# Reading an interface one mutation at a time: a nanobody against a PemK/MazF family toxin

One glutamate stands out on this target. It sits on a helix, carries a negative charge, and in the starting model is touched by three different residues of the binder. The target is a type II toxin-antitoxin system toxin of the PemK/MazF family, from *Treponema primitia*; toxins of this family typically cut RNA. The binder is a nanobody, a single antibody domain that makes contact mostly through three loops, CDR1, CDR2 and CDR3. All the structures and binding outcomes below were computed by models, and none was measured in a laboratory.

Target sequence: MKPFDIFVAYISWKTGGKRRPVLMISTGDNNGPTASAAYGFGITTQYANKSETIKAKYYKIVDWKLAGLEKQSYVDTVRLLKLPPDVVSKAKPIGKLTQEDIEFLIAFLEK

Starting binder sequence: DVQLQASGGGSVQAGGSLRLSCVASQNFFTNFILGWYRQVPGSQRERVALIGPRHTFIAGSVEGRFTISRDNAKNSIYLQMNNLKPEDSAVYYCRAKKSREYWGQGTQVTVSS

Predicted starting complex, target first:
Amino acid sequence: MKPFDIFVAYISWKTGGKRRPVLMISTGDNNGPTASAAYGFGITTQYANKSETIKAKYYKIVDWKLAGLEKQSYVDTVRLLKLPPDVVSKAKPIGKLTQEDIEFLIAFLEK
Amino acid sequence: DVQLQASGGGSVQAGGSLRLSCVASQNFFTNFILGWYRQVPGSQRERVALIGPRHTFIAGSVEGRFTISRDNAKNSIYLQMNNLKPEDSAVYYCRAKKSREYWGQGTQVTVSS
Repeated sequence: MKPFDIFVAYISWKTGGKRRPVLMISTGDNNGPTASAAYGFGITTQYANKSETIKAKYYKIVDWKLAGLEKQSYVDTVRLLKLPPDVVSKAKPIGKLTQEDIEFLIAFLEK
Repeated sequence: DVQLQASGGGSVQAGGSLRLSCVASQNFFTNFILGWYRQVPGSQRERVALIGPRHTFIAGSVEGRFTISRDNAKNSIYLQMNNLKPEDSAVYYCRAKKSREYWGQGTQVTVSS
């Protein structure tokens, strides 16, 4: 797993959970007595029904097909997800963001 | 190799406008991520604006005042800078990136209060 790889994981929220794409942001360090956590953002297709405040935190992926996604998708930057080591160790990437999306996502996060 | 030539800098009073231009030596601009960065002595370069094949980005500090555009036929990008402030004073650099990163030599912008 590398930063900006995309993999499918189970993501929980108040009303349940679902398997969905996750964008890897940091991979952590699993090889020591002080292992650091891995972090990522969920990827969703649910945009139109969100408040304007939430939409402002959703990064629109432009090259979603090249990234291995099936339809227009968004990076949900509202919540940074802490990824358990067993989830990361079992993960198989389905794709990766293109360089354009990586560059613009980074700019989006620093805005 | 891509060579970039930035121009259009100068001195203006606060509230004034300038338009920066950056011309590339080759016609491969359409697949690059292009942009403007600025640097004040002693600081790191700051992203000001980006333009890609399908995206644009403007930094929050200049949103509503600066606009980035491109003219692929002229291998050029532009930065229109309106309502300039003294804190906009810096050397402005254009950048082109695909697999590699290319930088112009920069153009000085100085805004007097």

Residues are numbered sequentially along each chain, not by an antibody scheme. The glutamate is the target's E100. Near it lie more acids (E103, E110 and D63), a greasy patch (V62, F104 and A107) and one positive residue, K111. In the starting model, the binder's I33, R54 and H55 met E100, L50 and F57 covered F104, and R95 and K97 paired with E103.

Each step below changed the best design so far and was compared with it.

## Step 1: L50Y/T56D

Regarding the target, the L50Y/T56D variant was predicted to be a much worse binder than the best design so far. Both residues sit in CDR2. L50 had packed against the target's F104, while T56 only grazed it. The model could not place the variant reliably, so its new contacts are unknown. Tyrosine is bulkier than leucine and may not have fitted against F104, but the two mutations were not separated. Neither was kept.

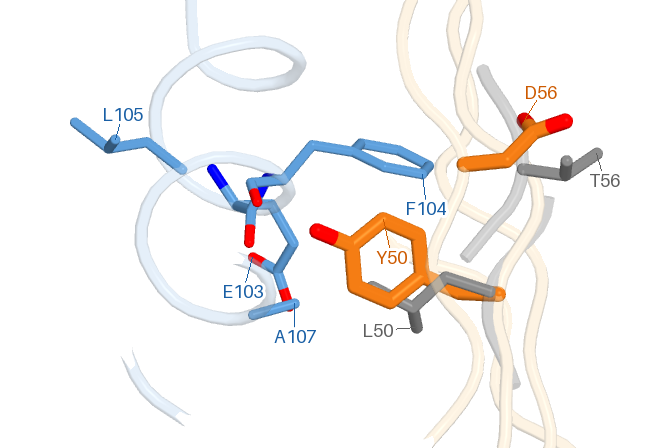
Close-up of L50Y/T56D near the target's E103, F104, L105 and A107, with the old side chains gray, the new ones orange and the target blue; the variant is laid onto the earlier design's pose. Throughout, dashed lines are the polar contacts of just the one model drawn; the description keeps to bonds found in a majority of the models.

## Step 2: I58Y

I58Y on the target was a probable wash, by prediction. I58, near the end of CDR2, had made only slight contact with the target's K111, and Y58 did the same. A position this marginal probably has little influence, even when an aromatic ring replaces an aliphatic chain. The starting design remained the reference.

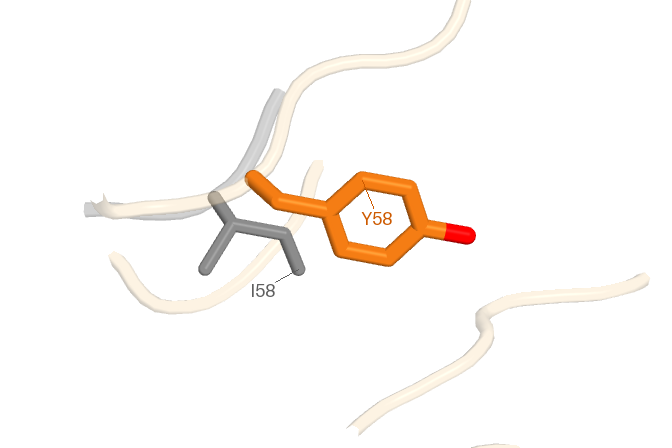
Close-up of I58Y, where no target residue is close enough to be drawn.

## Step 3: P53N/H55Y

The P53N/H55Y variant was predicted to bind the target far less tightly than the best design so far. In CDR2, H55 had packed on the target's V62 and F104 and hydrogen-bonded to E100 through both its backbone and its side chain. P53 had brushed E100. No trustworthy pose came back for the variant. Tyrosine's larger side chain may have crowded the spot held by H55, though P53N could also have contributed. Both mutations were dropped.

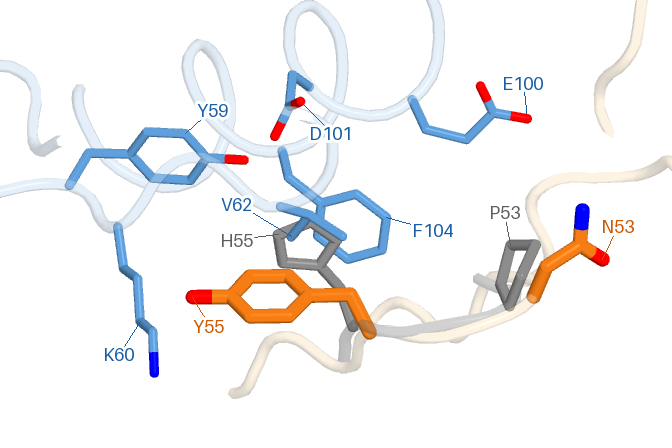
Close-up of P53N/H55Y with the target's Y59, K60, V62, E100, D101 and F104.

## Step 4: I58V

With I58V, target and binder were predicted to associate as readily as in the best design so far. This returned to the edge of CDR2 with a smaller aliphatic residue. V58, like I58, only skimmed the target's K111. With so little contact to begin with, trimming the side chain probably cost nothing. The mutation was not carried forward.

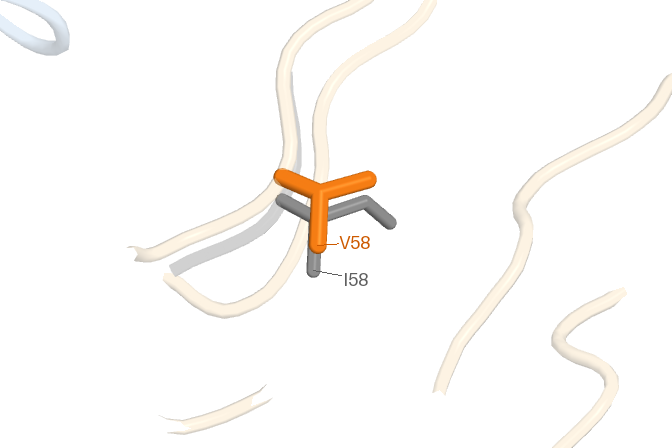
Close-up of I58V, where no target residue is close enough to be drawn.

## Step 5: P53I

Swapping in P53I was predicted to leave an equally good binder of the target. P53 had only grazed the target's E100, whereas I53 formed a hydrogen bond to it through its backbone. That gain did not show in the outcome, perhaps because isoleucine's uncharged side chain offers nothing further to an acid. P53 stayed in place.

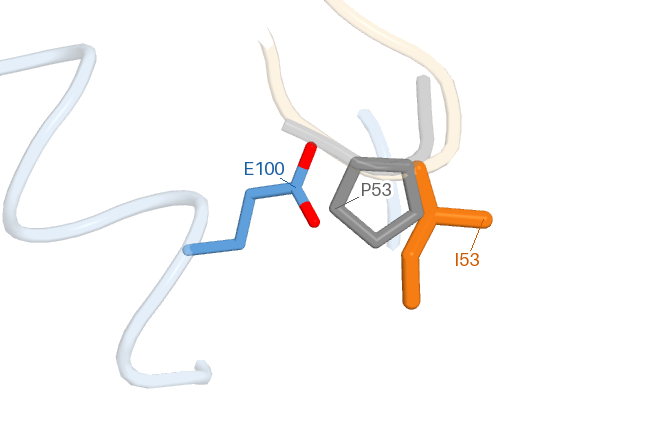
Close-up of P53I beside the target's E100.

## Step 6: G52T/F57V

Carrying G52T/F57V, the binder was expected to attach to the target much less firmly. F57, in CDR2, had covered the target's F104, A107 and K111, and G52 had lightly touched E100 and F104. The variant's pose was too uncertain to read. Valine is smaller than phenylalanine and has no aromatic ring, so it may have covered the greasy patch poorly. The added bulk at G52 is an equally open explanation. Neither mutation was kept.

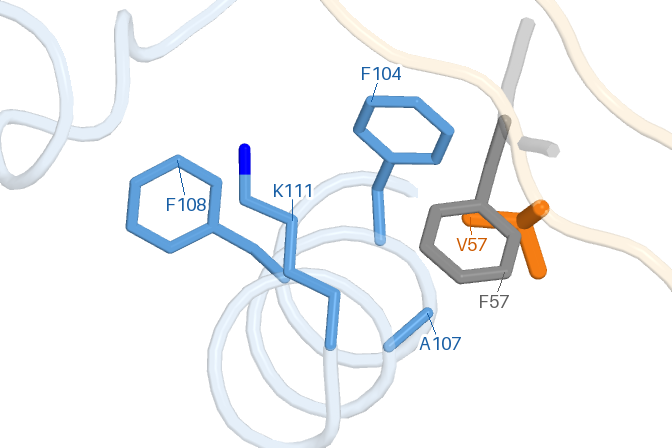
Close-up of F57V with the target's F104, A107, F108 and K111.

## Step 7: F57Y

Regarding the target, the F57Y variant was predicted to be as good a binder as the best design so far. Y57 packed on the same three target residues as F57 had: F104, A107 and K111. Tyrosine keeps the aromatic ring and adds a hydroxyl, which the site apparently tolerated. The best design kept its phenylalanine.

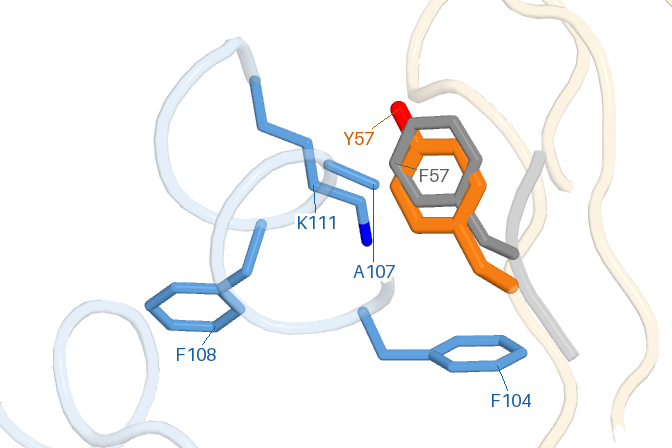
Close-up of F57Y with the target's F104, A107, F108 and K111.

## Step 8: I33L

I33L on the target was a probable impairment, by prediction. I33, in CDR1, had packed on the target's E100 and E103. L33 kept both contacts and added Q99, so the contact list does not explain the loss. Leucine and isoleucine are equally greasy but differently branched, and shape may have mattered. I33 was retained.

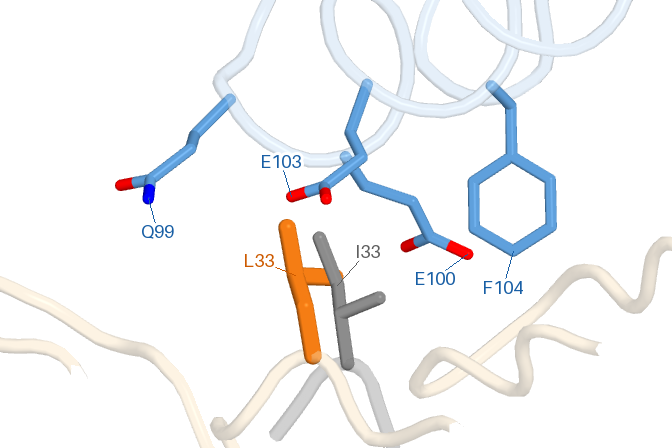
Close-up of I33L with the target's Q99, E100, E103 and F104.

## Step 9: G52A/F57I

The G52A/F57I variant was predicted to bind the target far less tightly than the best design so far. Here F57, packed on the target's F104, A107 and K111, gave way to another aliphatic residue, while G52 gained a single methyl group. Again the model gave no dependable pose. The result fits a need for an aromatic ring at 57, but the change at G52 keeps that from being settled. Both mutations were discarded.

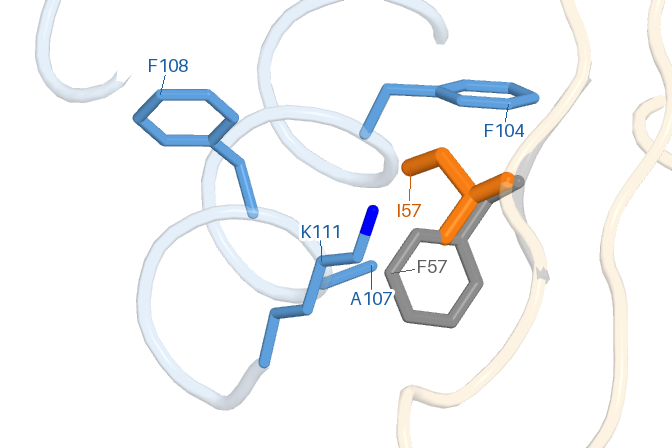
Close-up of F57I with the target's F104, A107, F108 and K111, the variant laid onto the earlier design's pose.

## Step 10: H55G

With H55G, target and binder were predicted to associate less readily than in the best design so far. G55 kept the backbone hydrogen bond to the target's E100 but lost the side-chain one, along with the packing on V62 and F104. Nearby, the binder's R54 no longer packed on V62, nor F57 on K111. Glycine has no side chain with which to replace those contacts, which probably explains the loss. H55 stayed.

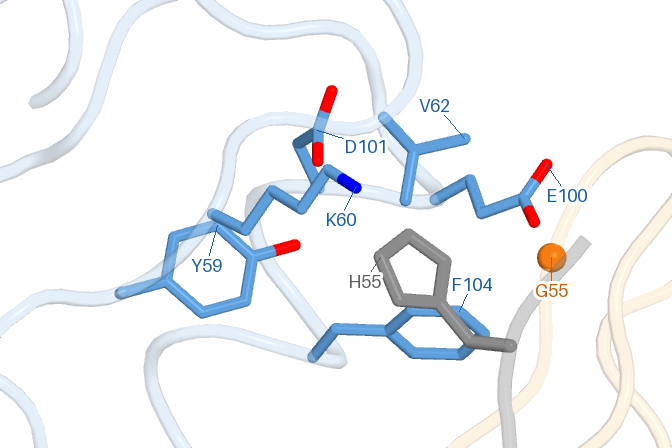
Close-up of H55G with the target's Y59, K60, V62, E100, D101 and F104.

## Step 11: P53R

Swapping in P53R was predicted to leave a stronger binder of the target. Where P53 had only brushed E100, R53 formed salt bridges with the target's D63 and E100, plus a backbone hydrogen bond to E100. The neighboring R54 gave up its own salt bridge with E100. A positive charge facing two acids is a likely reason for the gain. P53R was carried forward into the new best design.

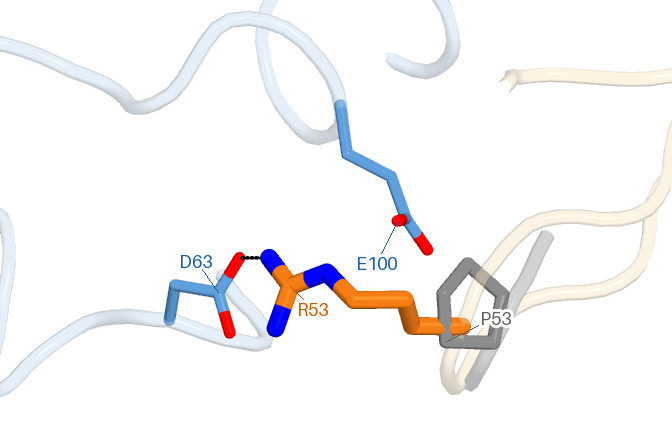
Close-up of P53R with the target's D63 and E100.

## Step 12: R54K

Carrying R54K, the binder was expected to attach to the target with equal firmness. In CDR2, both R54 and K54 packed on the target's V62. Lysine keeps arginine's positive charge and long chain, so a neutral result is unsurprising. The best design kept R54, with R53 beside it.

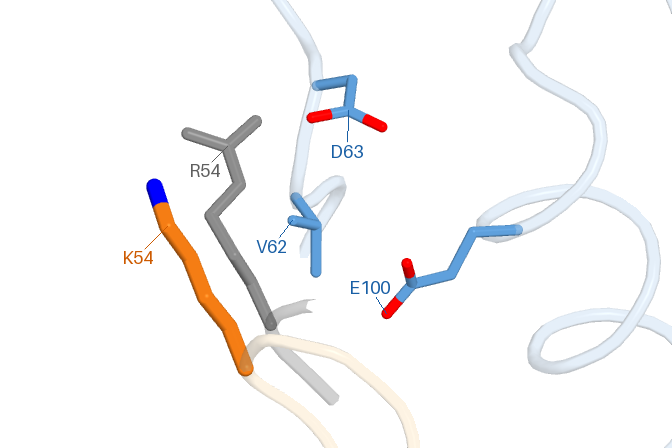
Close-up of R54K with the target's V62, D63 and E100.

## Step 13: T30E/H55S

Regarding the target, the T30E/H55S variant was predicted to be a better binder than the best design so far. T30, in CDR1, had no steady contact with the target, and neither did E30. H55 had hydrogen-bonded to the target's Y59, E100 and D101 and packed on V62, E100 and F104. S55 concentrated its hydrogen bonds on E100, through both backbone and side chain, and still packed on E100 and F104. Serine is small and polar, which may suit this spot, but the share due to each mutation is unknown. Both were carried forward, alongside P53R.

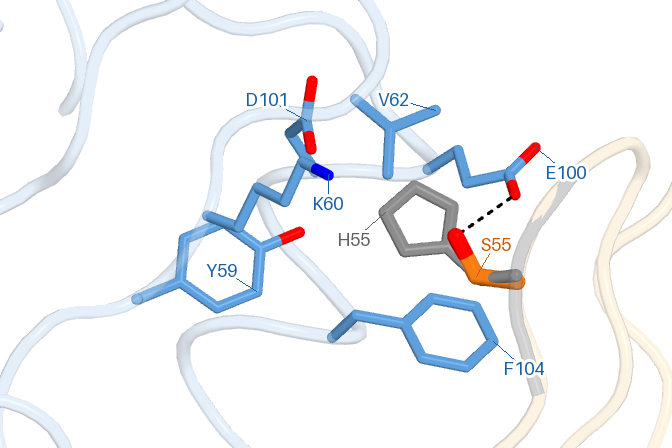
Close-up of H55S with the target's Y59, K60, V62, E100, D101 and F104.

## Step 14: R53Y/R95S

R53Y/R95S on the target was a probable impairment, by prediction. Y53 kept the backbone hydrogen bond to the target's E100 but lost R53's salt bridge with D63. In CDR3, R95 had formed a salt bridge with the target's E103, and S95 made no steady contact. Removing two positive charges from an acidic surface probably hurt, though the steps do not show which loss mattered more. Both arginines stayed.

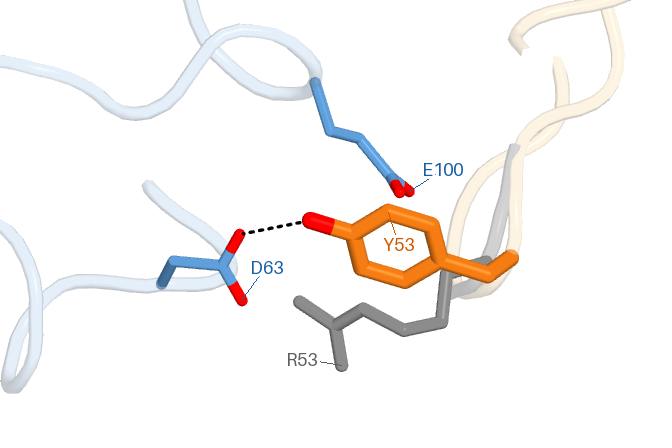
Close-up of R53Y with the target's D63 and E100.

## Step 15: I33Q/L50F

The I33Q/L50F variant was predicted to bind the target far less tightly than the best design so far. I33 had packed on the target's Q99, E100, E103 and F104, and L50 on F104. No pose could be trusted for the variant. Glutamine puts a polar group where a greasy one had packed, and phenylalanine is bulkier than leucine; either could have done the damage. Neither mutation was kept.

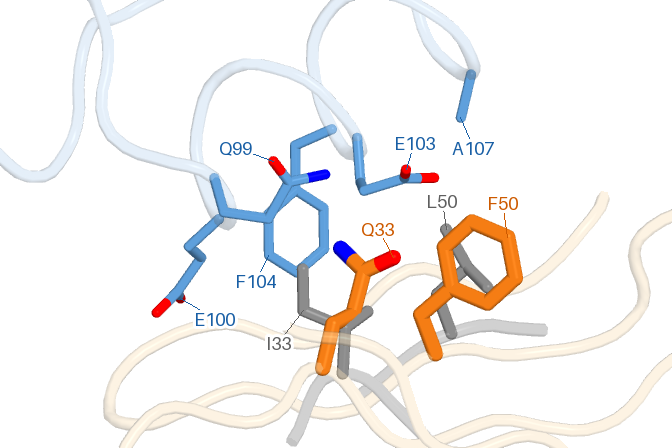
Close-up of I33Q/L50F with the target's Q99, E100, E103, F104 and A107.

## Step 16: S55P

With S55P, target and binder were predicted to associate much less readily than in the best design so far. P55 still packed on the target's E100 and F104, and added V62, but both hydrogen bonds to E100 disappeared. Proline's side chain is nonpolar and cannot replace serine's hydroxyl, so greasy contact alone was probably not enough here. S55 was retained.

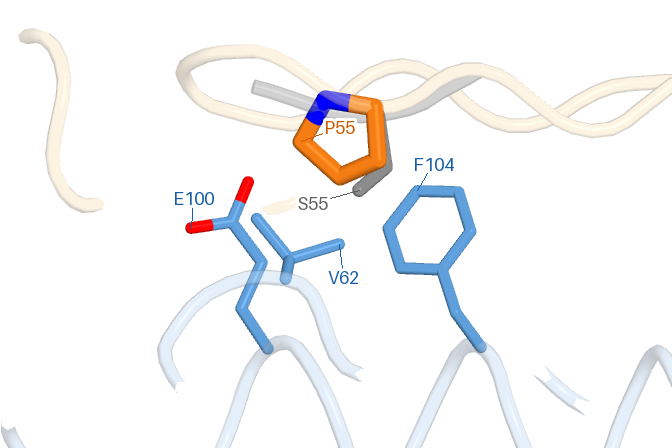
Close-up of S55P with the target's V62, E100 and F104.

## Step 17: R54K/K97S

Swapping in R54K/K97S was predicted to leave a stronger binder of the target. K54 kept R54's packing on the target's V62, its salt bridge with D63 and its backbone hydrogen bond to E100, losing only a side-chain hydrogen bond to the backbone of V62. In CDR3, K97 gave up a salt bridge with the target's E103, and S97 barely met that residue. The contacts do not explain the gain. R54K alone had been neutral in an earlier background, which hints at K97S or the pairing without proving either. Both mutations were carried forward.

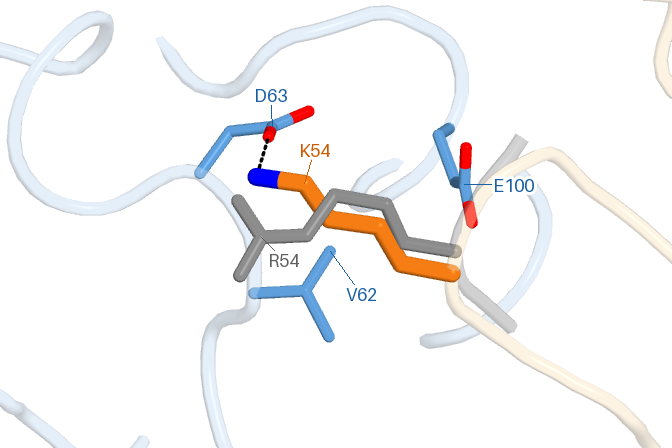
Close-up of R54K with the target's V62, D63 and E100.

## The final design

The last variant was the overall best, predicted to be far better than the start. It carried T30E, P53R, R54K, H55S and K97S, and its modelled interface was held with moderate confidence.

Final binder sequence: DVQLQASGGGSVQAGGSLRLSCVASQNFFENFILGWYRQVPGSQRERVALIGRKSTFIAGSVEGRFTISRDNAKNSIYLQMNNLKPEDSAVYYCRASKSREYWGQGTQVTVSS

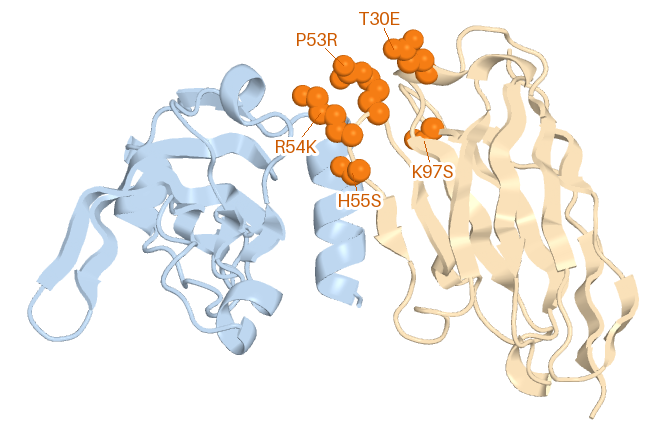
The whole final complex, with the target pale blue, the binder pale orange and the side chains that differ from the start shown as orange spheres.

## What this target wants from a binder

The predictions favor a binder that answers the target's acids with positive charge and hydrogen bonds while covering F104 with greasy side chains.

At binder position 55, they favor a small polar residue that hydrogen-bonds to E100. Serine arrived in a winning pair, while glycine and proline each lost ground alone. At 53, arginine helped by itself and isoleucine did not, although the final model shows only R53's backbone bonding to E100. At 54, lysine and arginine both serve, near V62 and D63. R95 is worth keeping for its salt bridge with E103, though its loss was tested only alongside R53Y. K97 seems less necessary, but it too was changed only in a pair.

For the greasy patch, position 57 favors an aromatic residue, phenylalanine or tyrosine. Valine and isoleucine failed there, but always with a change at G52, so leaving that glycine alone is the cautious choice. Leucine at 50 and isoleucine at 33 are best left as they are: leucine at 33 was worse by itself, and the other replacements failed in pairs. Position 58 tolerates variety and offers little to gain.

What to avoid, then, is bulk at 50, proline or a bare glycine at 55, and the loss of positive charge facing D63 and E103.